The surface this nanobody covers runs across helices and strands of its target, a BrnT family toxin from cyanobacteria (Cyanophyceae). It combines a hydrophobic patch with a good many lysines and arginines.

Target sequence: MARSRFYLDRLKSTSNVHFPIEMKYQWDNNKATGNLRKHGIDFADAVSIFKDDLAITIFDERFEEERYVTIGIDALGRVLVVVYTVRGDEIRLISARKATRKEQQQYQEG

Starting nanobody: QVQLQESGGGLVQAGGSLRLSCAASGSVASLELMGWYRQAPGKQREFVAISDDDDTNYAGSVKGRFTISRDNAKNTVYLQMNSLEPEDTAVYYCNVEGLIDEYWGQGTQVTVSA

Modelled complex:
Amino acid sequence: MARSRFYLDRLKSTSNVHFPIEMKYQWDNNKATGNLRKHGIDFADAVSIFKDDLAITIFDERFEEERYVTIGIDALGRVLVVVYTVRGDEIRLISARKATRKEQQQYQEG
Amino acid sequence: QVQLQESGGGLVQAGGSLRLSCAASGSVASLELMGWYRQAPGKQREFVAISDDDDTNYAGSVKGRFTISRDNAKNTVYLQMNSLEPEDTAVYYCNVEGLIDEYWGQGTQVTVSA
Repeated sequence: MARSRFYLDRLKSTSNVHFPIEMKYQWDNNKATGNLRKHGIDFADAVSIFKDDLAITIFDERFEEERYVTIGIDALGRVLVVVYTVRGDEIRLISARKATRKEQQQYQEG
Repeated sequence: QVQLQESGGGLVQAGGSLRLSCAASGSVASLELMGWYRQAPGKQREFVAISDDDDTNYAGSVKGRFTISRDNAKNTVYLQMNSLEPEDTAVYYCNVEGLIDEYWGQGTQVTVSA
């Protein structure tokens, strides 16, 4: 049973979020280009965080289409914060950035 | 809650300079990323600059002319805008991001006359 770790309980429900071993990764090309310009993170590189068993996932119920935020380590050793939605077996990236120093500490402590 | 207050906007001739400030107040302990966006009439809000403790990044249209900086003791972010052009005319918004929270200022008008 996969379990998410929480940083902000008021915005999050505990859920058994389980992704199939092979998820499909998708994104809007314009968002990917904008994200690379703003944050310096290529979405294609960022998806490797979903193999991090120690990743912390936060579930944001405020949006009509639910958004997930995952803090995890990528294949390059960077701790990232990735915002995405899930539809079936598809993960659709919205944004990806390096975790700040405080967020890295939260990841390490969790 | 975090409140953001921009200042420093105004009217300036092309080629001139302005310095915008954005002071954060309230529950400021969680403020990590601070940045600037702008929205010209009839256009979508666009990214201008962002800063964390170690890194800065800029939109291509402003790189080399604009400089973002921070004063963490005052919880304030600045945008130094040099070599201003009429195309820089917009409302400039301060933005602060935490892990899941995002805050926006009310905006400050920058008008660059030819």

Residues are numbered sequentially along each chain, not by an antibody scheme. All structures here are computed, as is every verdict on whether a change helps or hurts binding. Each round alters the template, meaning the best design so far, and changes always refer to the binder.

## Round 1: I50L + D53N + D54E

All three positions lie in CDR2. Ile50 rests against the target's Lys38, Asp53 grazes its Arg101, and Asp54 forms a salt bridge with that arginine.

In terms of predicted binding, the trio is inferior to the template. The variant cannot be placed reliably on the target, so its contacts are unknown. Chemically conservative swaps can still alter a side chain's shape, charge and reach.

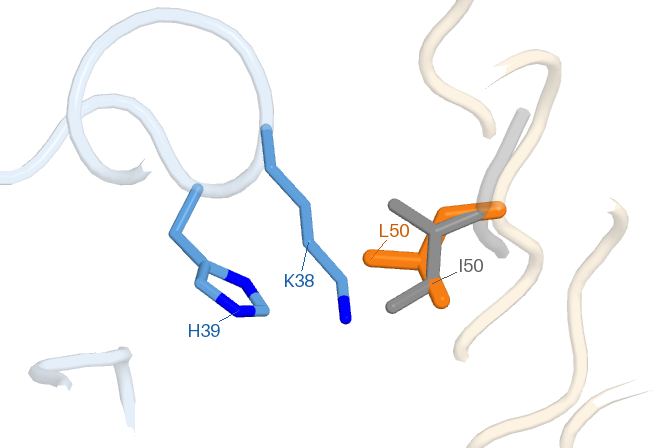
I50L near the target's Lys38 and His39, with the old side chain gray, the new one orange and target residues blue. Only one of the repeated predictions is pictured each time, with dashes for its possible hydrogen bonds; only those that persist from model to model count as bonds in the text.

## Round 2: E32Y + L99Y + D101Q

Glu32 in CDR1 hydrogen-bonds to the target's Thr100. In CDR3, Leu99 nestles against the target's Tyr7, Val69 and Val81, while Asp101 pairs with its Arg10.

This version is predicted to bind more loosely, and no dependable pose emerges. Tyrosine may be too bulky or polar for the hydrophobic patch, and glutamine cannot form a salt bridge.

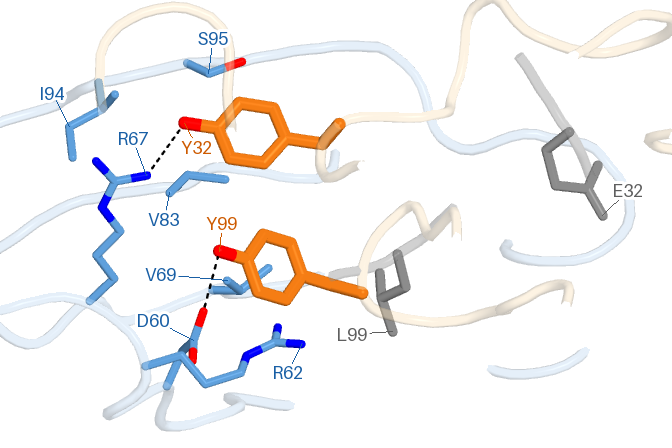
L99Y and E32Y, with target residues including Asp60, Arg62, Val69 and Val83.

## Round 3: D53S + D54E + G98K

Asp53 and Asp54 again face the target's Arg101, and Gly98 in CDR3 brushes its Arg97.

Given these changes, the model expects diminished binding. The placement is uncertain, but removing an acid and adding a lysine plausibly works against such a positively charged surface.

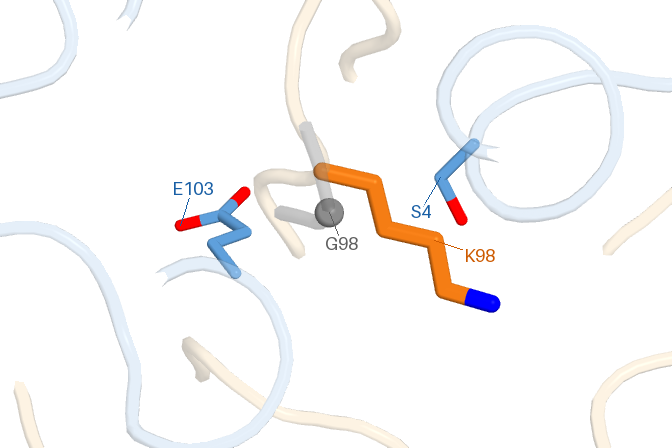
G98K, with the target's Ser4 and Glu103.

## Round 4: E97Q + I100N + D101A

In CDR3, Glu97 and Asp101 form salt bridges with the target's Lys38 and Arg10. Ile100 lies against its Leu11 and Val69 and makes a backbone hydrogen bond to its Arg62.

The computed effect on binding is strongly unfavorable, with no trustworthy pose. Two charge pairs and a hydrophobic side chain go at once, and any of them could matter.

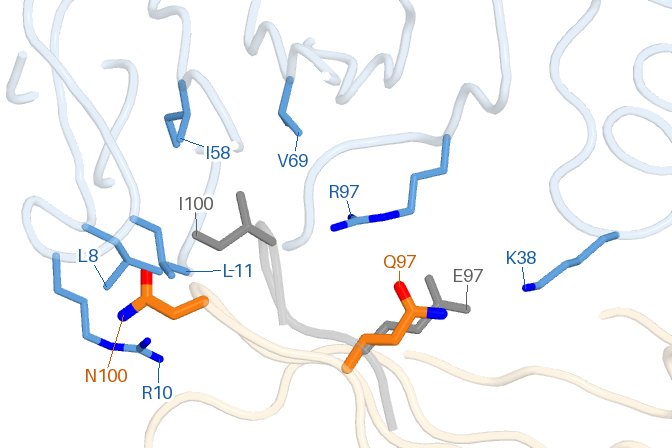
I100N and E97Q overlaid on the template's pose, with target residues including Leu11, Lys38 and Val69.

## Round 5: N57H + G98R + L99F + I100G

Asn57 in CDR2 hydrogen-bonds to the backbone of the target's Arg37 and Lys38. Gly98 sits by the target's Arg97, and Leu99 and Ile100 cover the hydrophobic patch.

With these changes, the complex is expected to form far less readily. The new contacts cannot be established, though glycine leaves no side chain to bury and arginine brings positive charge near another arginine.

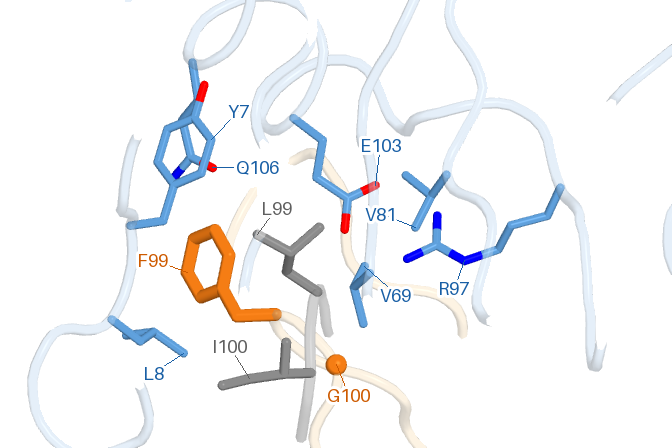
L99F and I100G overlaid on the template's pose, with target residues including Tyr7, Val69 and Val81.

## Round 6: E32D + I50L + L99G

Glu32 touches the target's Thr100, Ile50 its Lys38, and Leu99 its Tyr7, Val69 and Val81.

Here, predicted binding gets much worse, and the binder finds no convincing position. Stripping the leucine from the hydrophobic patch is a natural suspect, although it is not tested alone.

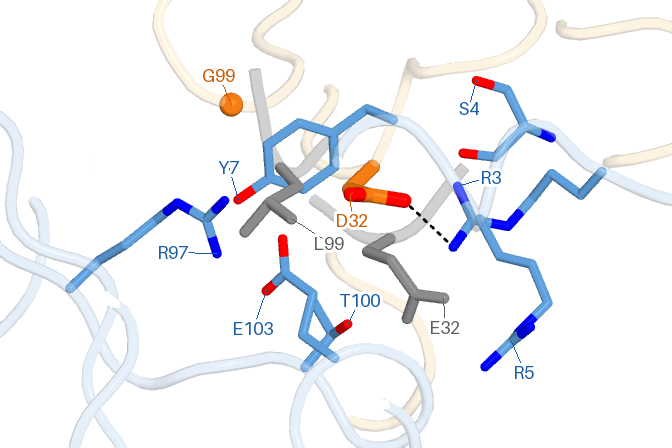
L99G and E32D, with target residues including Tyr7, Arg97 and Thr100.

## Round 7: L33T + I50L + N57D

Leu33 in CDR1 leans on the target's Arg97 and Thr100. Ile50 meets the target's Lys38, and Asn57 bonds to the backbone there.

The set presumably makes the binder far inferior to the template, and its pose is unresolved. Aspartate lacks asparagine's hydrogen-bond donor, which may matter against backbone. I50L has now appeared in three setbacks, always in company.

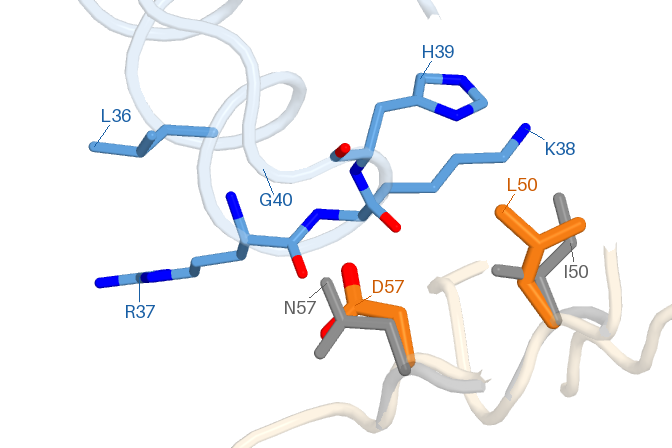
N57D and I50L overlaid on the template's pose, with the target's Leu36 through Gly40.

## Round 8: A29L + L33I + N57Y + D101E

Ala29 in CDR1 has no lasting contact. Leu33 touches the target's Arg97 and Thr100, Asn57 the backbone of its Arg37 and Lys38, and Asp101 its Arg10.

This variant is modelled as binding more loosely, again without a reliable pose. A tyrosine ring may be unable to reproduce the compact asparagine's hydrogen bonding.

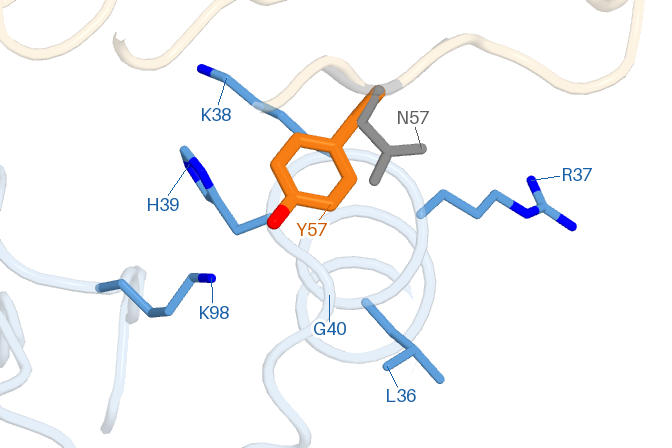
N57Y overlaid on the template's pose, with target residues including Arg37, Lys38 and Lys98.

## Round 9: E97D + L99A + I100D + D101L

Glu97 and Asp101 pair with the target's Lys38 and Arg10, while Leu99 and Ile100 share its Val69.

The model expects sharply diminished binding and offers no firm placement. A likely reason is that CDR3 now presents a charge where it was hydrophobic, and a hydrophobic group where it was charged. The starting design remains the template.

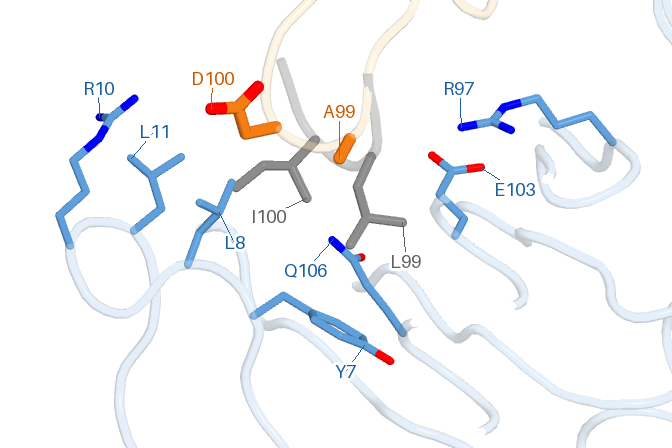
I100D and L99A overlaid on the template's pose, with target residues including Tyr7, Arg10 and Leu11.

## Round 10: A29S + E32A + L33V

These are all in CDR1. Ala29 makes no regular contact, Glu32 hydrogen-bonds to the target's Thr100, and Leu33 touches that threonine and the target's Arg97.

The predicted effect is favorable, and all three changes enter the template. Ser29 meets the target's Phe6 and makes a backbone hydrogen bond to its Lys102. Ala32 only skims the surface, and Val33 touches the target's His39.

The unchanged Asp53 now settles against the target's Thr100 and Arg101, hydrogen-bonding to the arginine's backbone. Smaller side chains at 32 and 33 may let the neighboring loop approach more closely, though no single change can claim the gain.

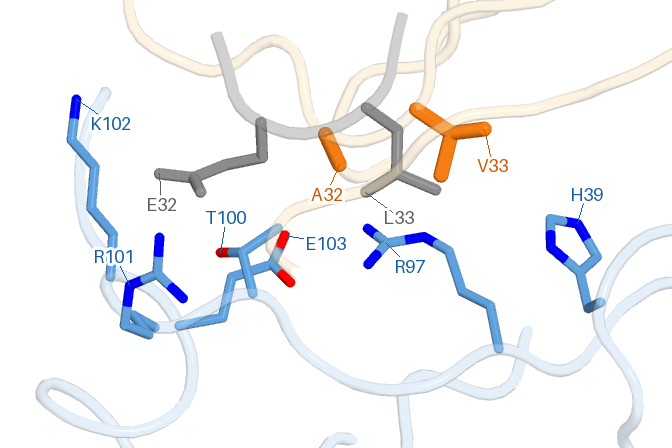
E32A and L33V, with target residues including His39, Arg97, Thr100 and Arg101.

## Round 11: S29R + D54E + L99I

Ser29 contacts the target's Phe6 and Lys102, and Asp54 pairs with its Arg101. Leu99 now lies among the target's Leu8, Val69, Ile71 and Val81.

The complex is predicted to form much less readily. Glu54 keeps the salt bridge, but Arg29 holds no contact and Ile99 only grazes the patch. Isoleucine branches closer to the backbone than leucine, so shape may count as much as hydrophobicity here.

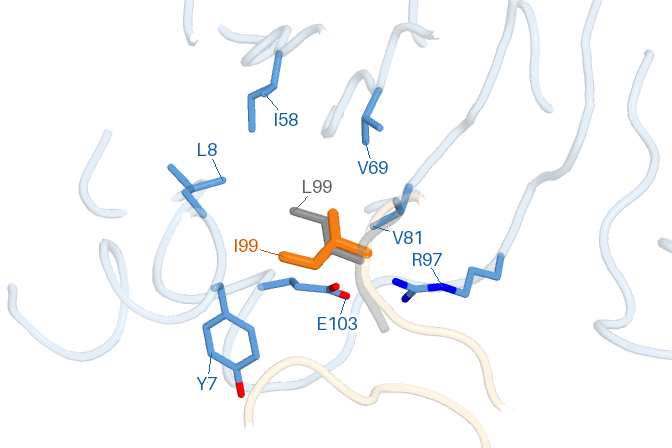
L99I, with target residues including Leu8, Ile58, Val69 and Val81.

## Round 12: L31I + D52T + G98T + I100L

Leu31 in CDR1 and Asp52 in CDR2 have no consistent target partners. Gly98 makes a backbone hydrogen bond to the target's Arg97, and Ile100 rests on its Asp60 and Val69.

Computed binding gets better, and all four changes carry forward. Leu100 fits against the target's Tyr7, Ile58 and Val69, with a backbone hydrogen bond to its Arg62. Ile31 and Thr52 remain uninvolved, and Thr98 only brushes the target's Arg97.

The binder's Asn95 loses a hydrogen bond to the target's Lys38, but Asp101 no longer sits close to the target's like-charged Asp60. Better hydrophobic fit and less repulsion could both contribute.

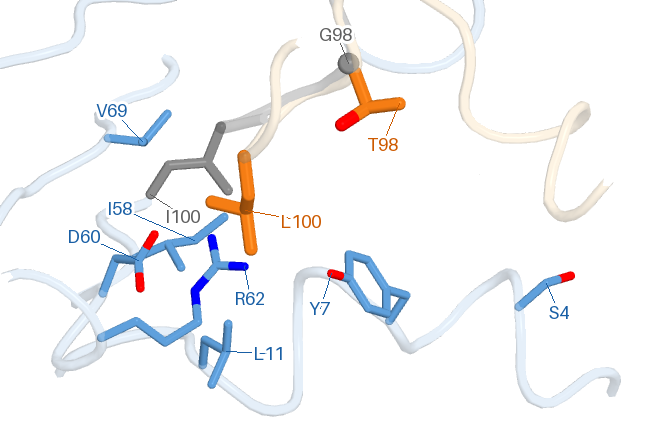
I100L and G98T, with target residues including Tyr7, Ile58, Arg62 and Val69.

## Round 13: D53T + T98S + L99T + L100W

Asp53 now touches the target's Thr100 and holds its Arg101 by both backbone and charge. Thr98 skims the target's Arg97. Leu99 contacts the target's Ile58, Val69, Ile71 and Val81, beside Leu100.

The result is presumably a far weaker binder than the template. Thr53 loses the arginine, Ser98 has no stable partner, and Ser29 loses its hydrogen bond. Thr99 trades the patch for a hydrogen bond to the target's Glu103. Trp100 still reaches the target's Ile58 and Val69, but apparently cannot compensate.

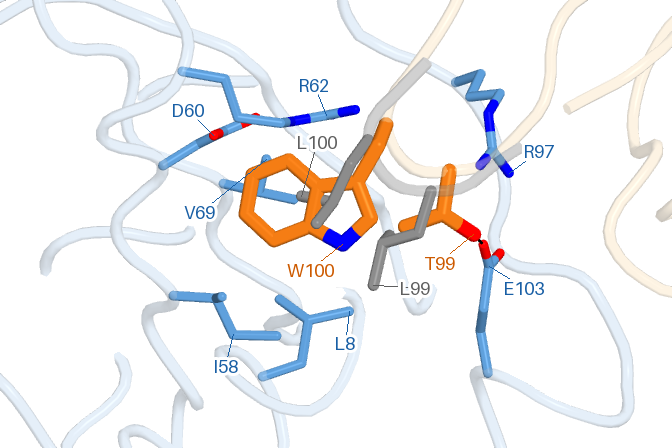
L100W and L99T, with target residues including Ile58, Arg62, Val69 and Glu103.

## Round 14: S29A + A32E + V33P + T98G

Ser29 bonds to the target's Lys102, and Val33 rests on its Arg97. Ala32 and Thr98 lightly touch that same arginine.

This variant is predicted to bind much more loosely. Pro33 keeps the arginine contact, but the three restored starting residues hold none. The binder shifts, and Leu99 slips off the target's Ile71 and Val81. Changes around the rim seem able to unseat the hydrophobic center.

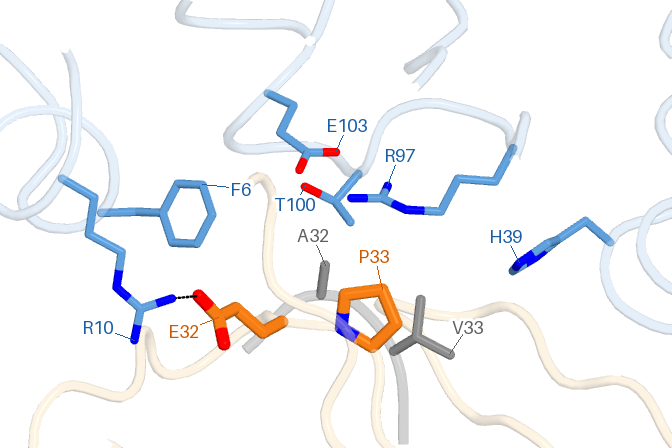
A32E and V33P, with target residues including His39, Arg97, Thr100 and Glu103.

## Round 15: S29K + D53A + L99F

Ser29 bonds to the target's Lys102, Asp53 grips its Arg101, and Leu99 sits in the hydrophobic patch.

The model expects greatly diminished binding. Phe99 keeps leucine's partners and also reaches the target's Leu8, Leu11 and Glu103. However, Ala53 makes no contact, Lys29 makes only glancing ones, and Leu100 loses its backbone bond to the target's Arg62. Broader packing apparently does not repay the lost polar links.

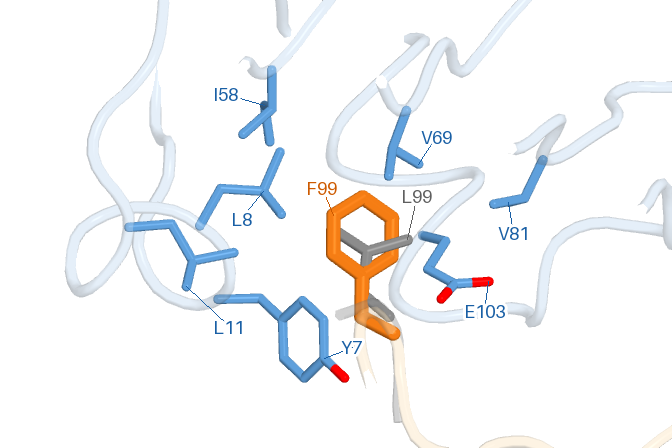
L99F, with target residues including Leu8, Leu11, Ile58, Val69 and Val81.

## Round 16: A32M + D54I + E97R

Ala32 skims the target's Arg97, Thr100 and Glu103. Asp54 and Glu97 form salt bridges with the target's Arg101 and Lys38, respectively.

The predicted effect is heavily unfavorable, and the pose becomes unreliable. Both acids are gone, and an arginine facing the target's Lys38 would probably turn attraction into repulsion.

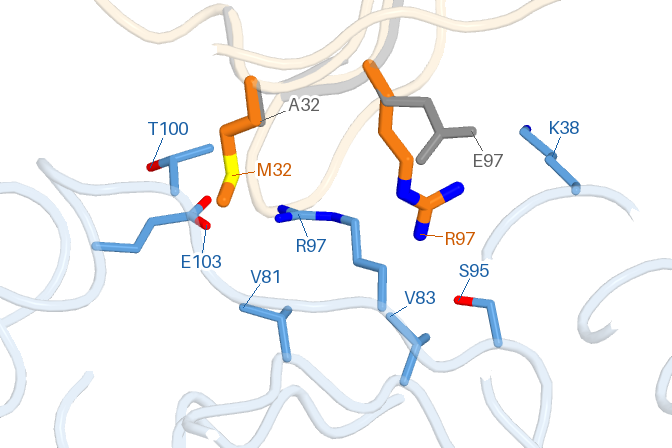
E97R and A32M overlaid on the template's pose, with target residues including Lys38, Arg97 and Thr100.

## Round 17: V28I + V33A + D53G + L100A

Val28 in CDR1 has no regular partner. Val33 touches the target's Arg97, Asp53 its Thr100 and Arg101, and Leu100 its Tyr7, Ile58, Arg62 and Val69.

The complex is expected to form less readily. Ile28 and Ala33 hold no contacts, while Gly53 and Ala100 keep only faint ones. The binder's Asn95 and Glu102 pick up the target's Lys38, and Glu97 bonds to its His39, which may partly offset the losses.

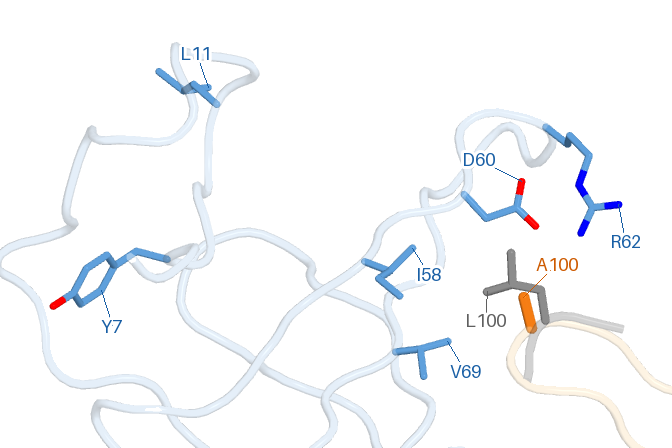
L100A, with target residues including Tyr7, Ile58, Arg62 and Val69.

## What the target wants

The overall best design comes from round 12 and carries A29S + L31I + E32A + L33V + D52T + G98T + I100L. It is predicted to bind far better than the start, with moderate confidence in the modelled interface.

Final nanobody: QVQLQESGGGLVQAGGSLRLSCAASGSVSSIAVMGWYRQAPGKQREFVAISTDDDTNYAGSVKGRFTISRDNAKNTVYLQMNSLEPEDTAVYYCNVETLLDEYWGQGTQVTVSA

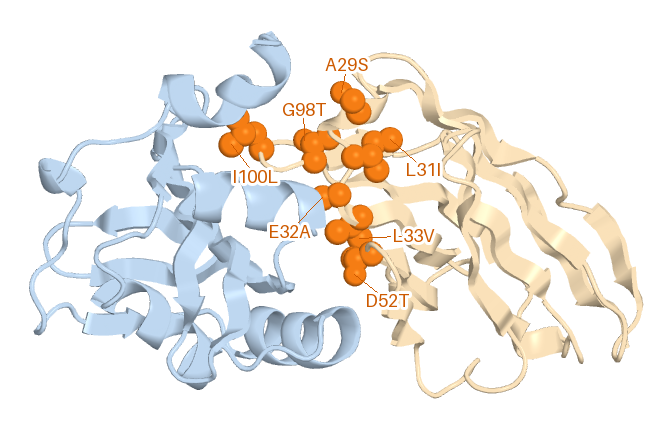
The final complex, with the target pale blue, the binder pale orange and side chains that differ from the start as orange spheres.

Because changes always came in groups, preferences at single positions are inferences. The predictions favor leucines at binder positions 99 and 100, covering the target's Tyr7, Ile58, Val69, Ile71 and Val81. Around them they favor well-placed acids: Asp53 and Asp54 for the target's Arg101, Glu97 for its Lys38, and Asp101 for its Arg62.

The best model also surrounds the target's Lys38 with the binder's framework Tyr37 and Phe47 and with Ile50, while Asn57 bonds to the backbone there. In CDR1, compact residues fare best: Ser29 by the target's Lys102, Ala32, and Val33 against its Arg97.

The predictions argue against adding lysine or arginine beside this basic surface, giving up the interface acids, or replacing either CDR3 leucine with something tiny, polar or aromatic.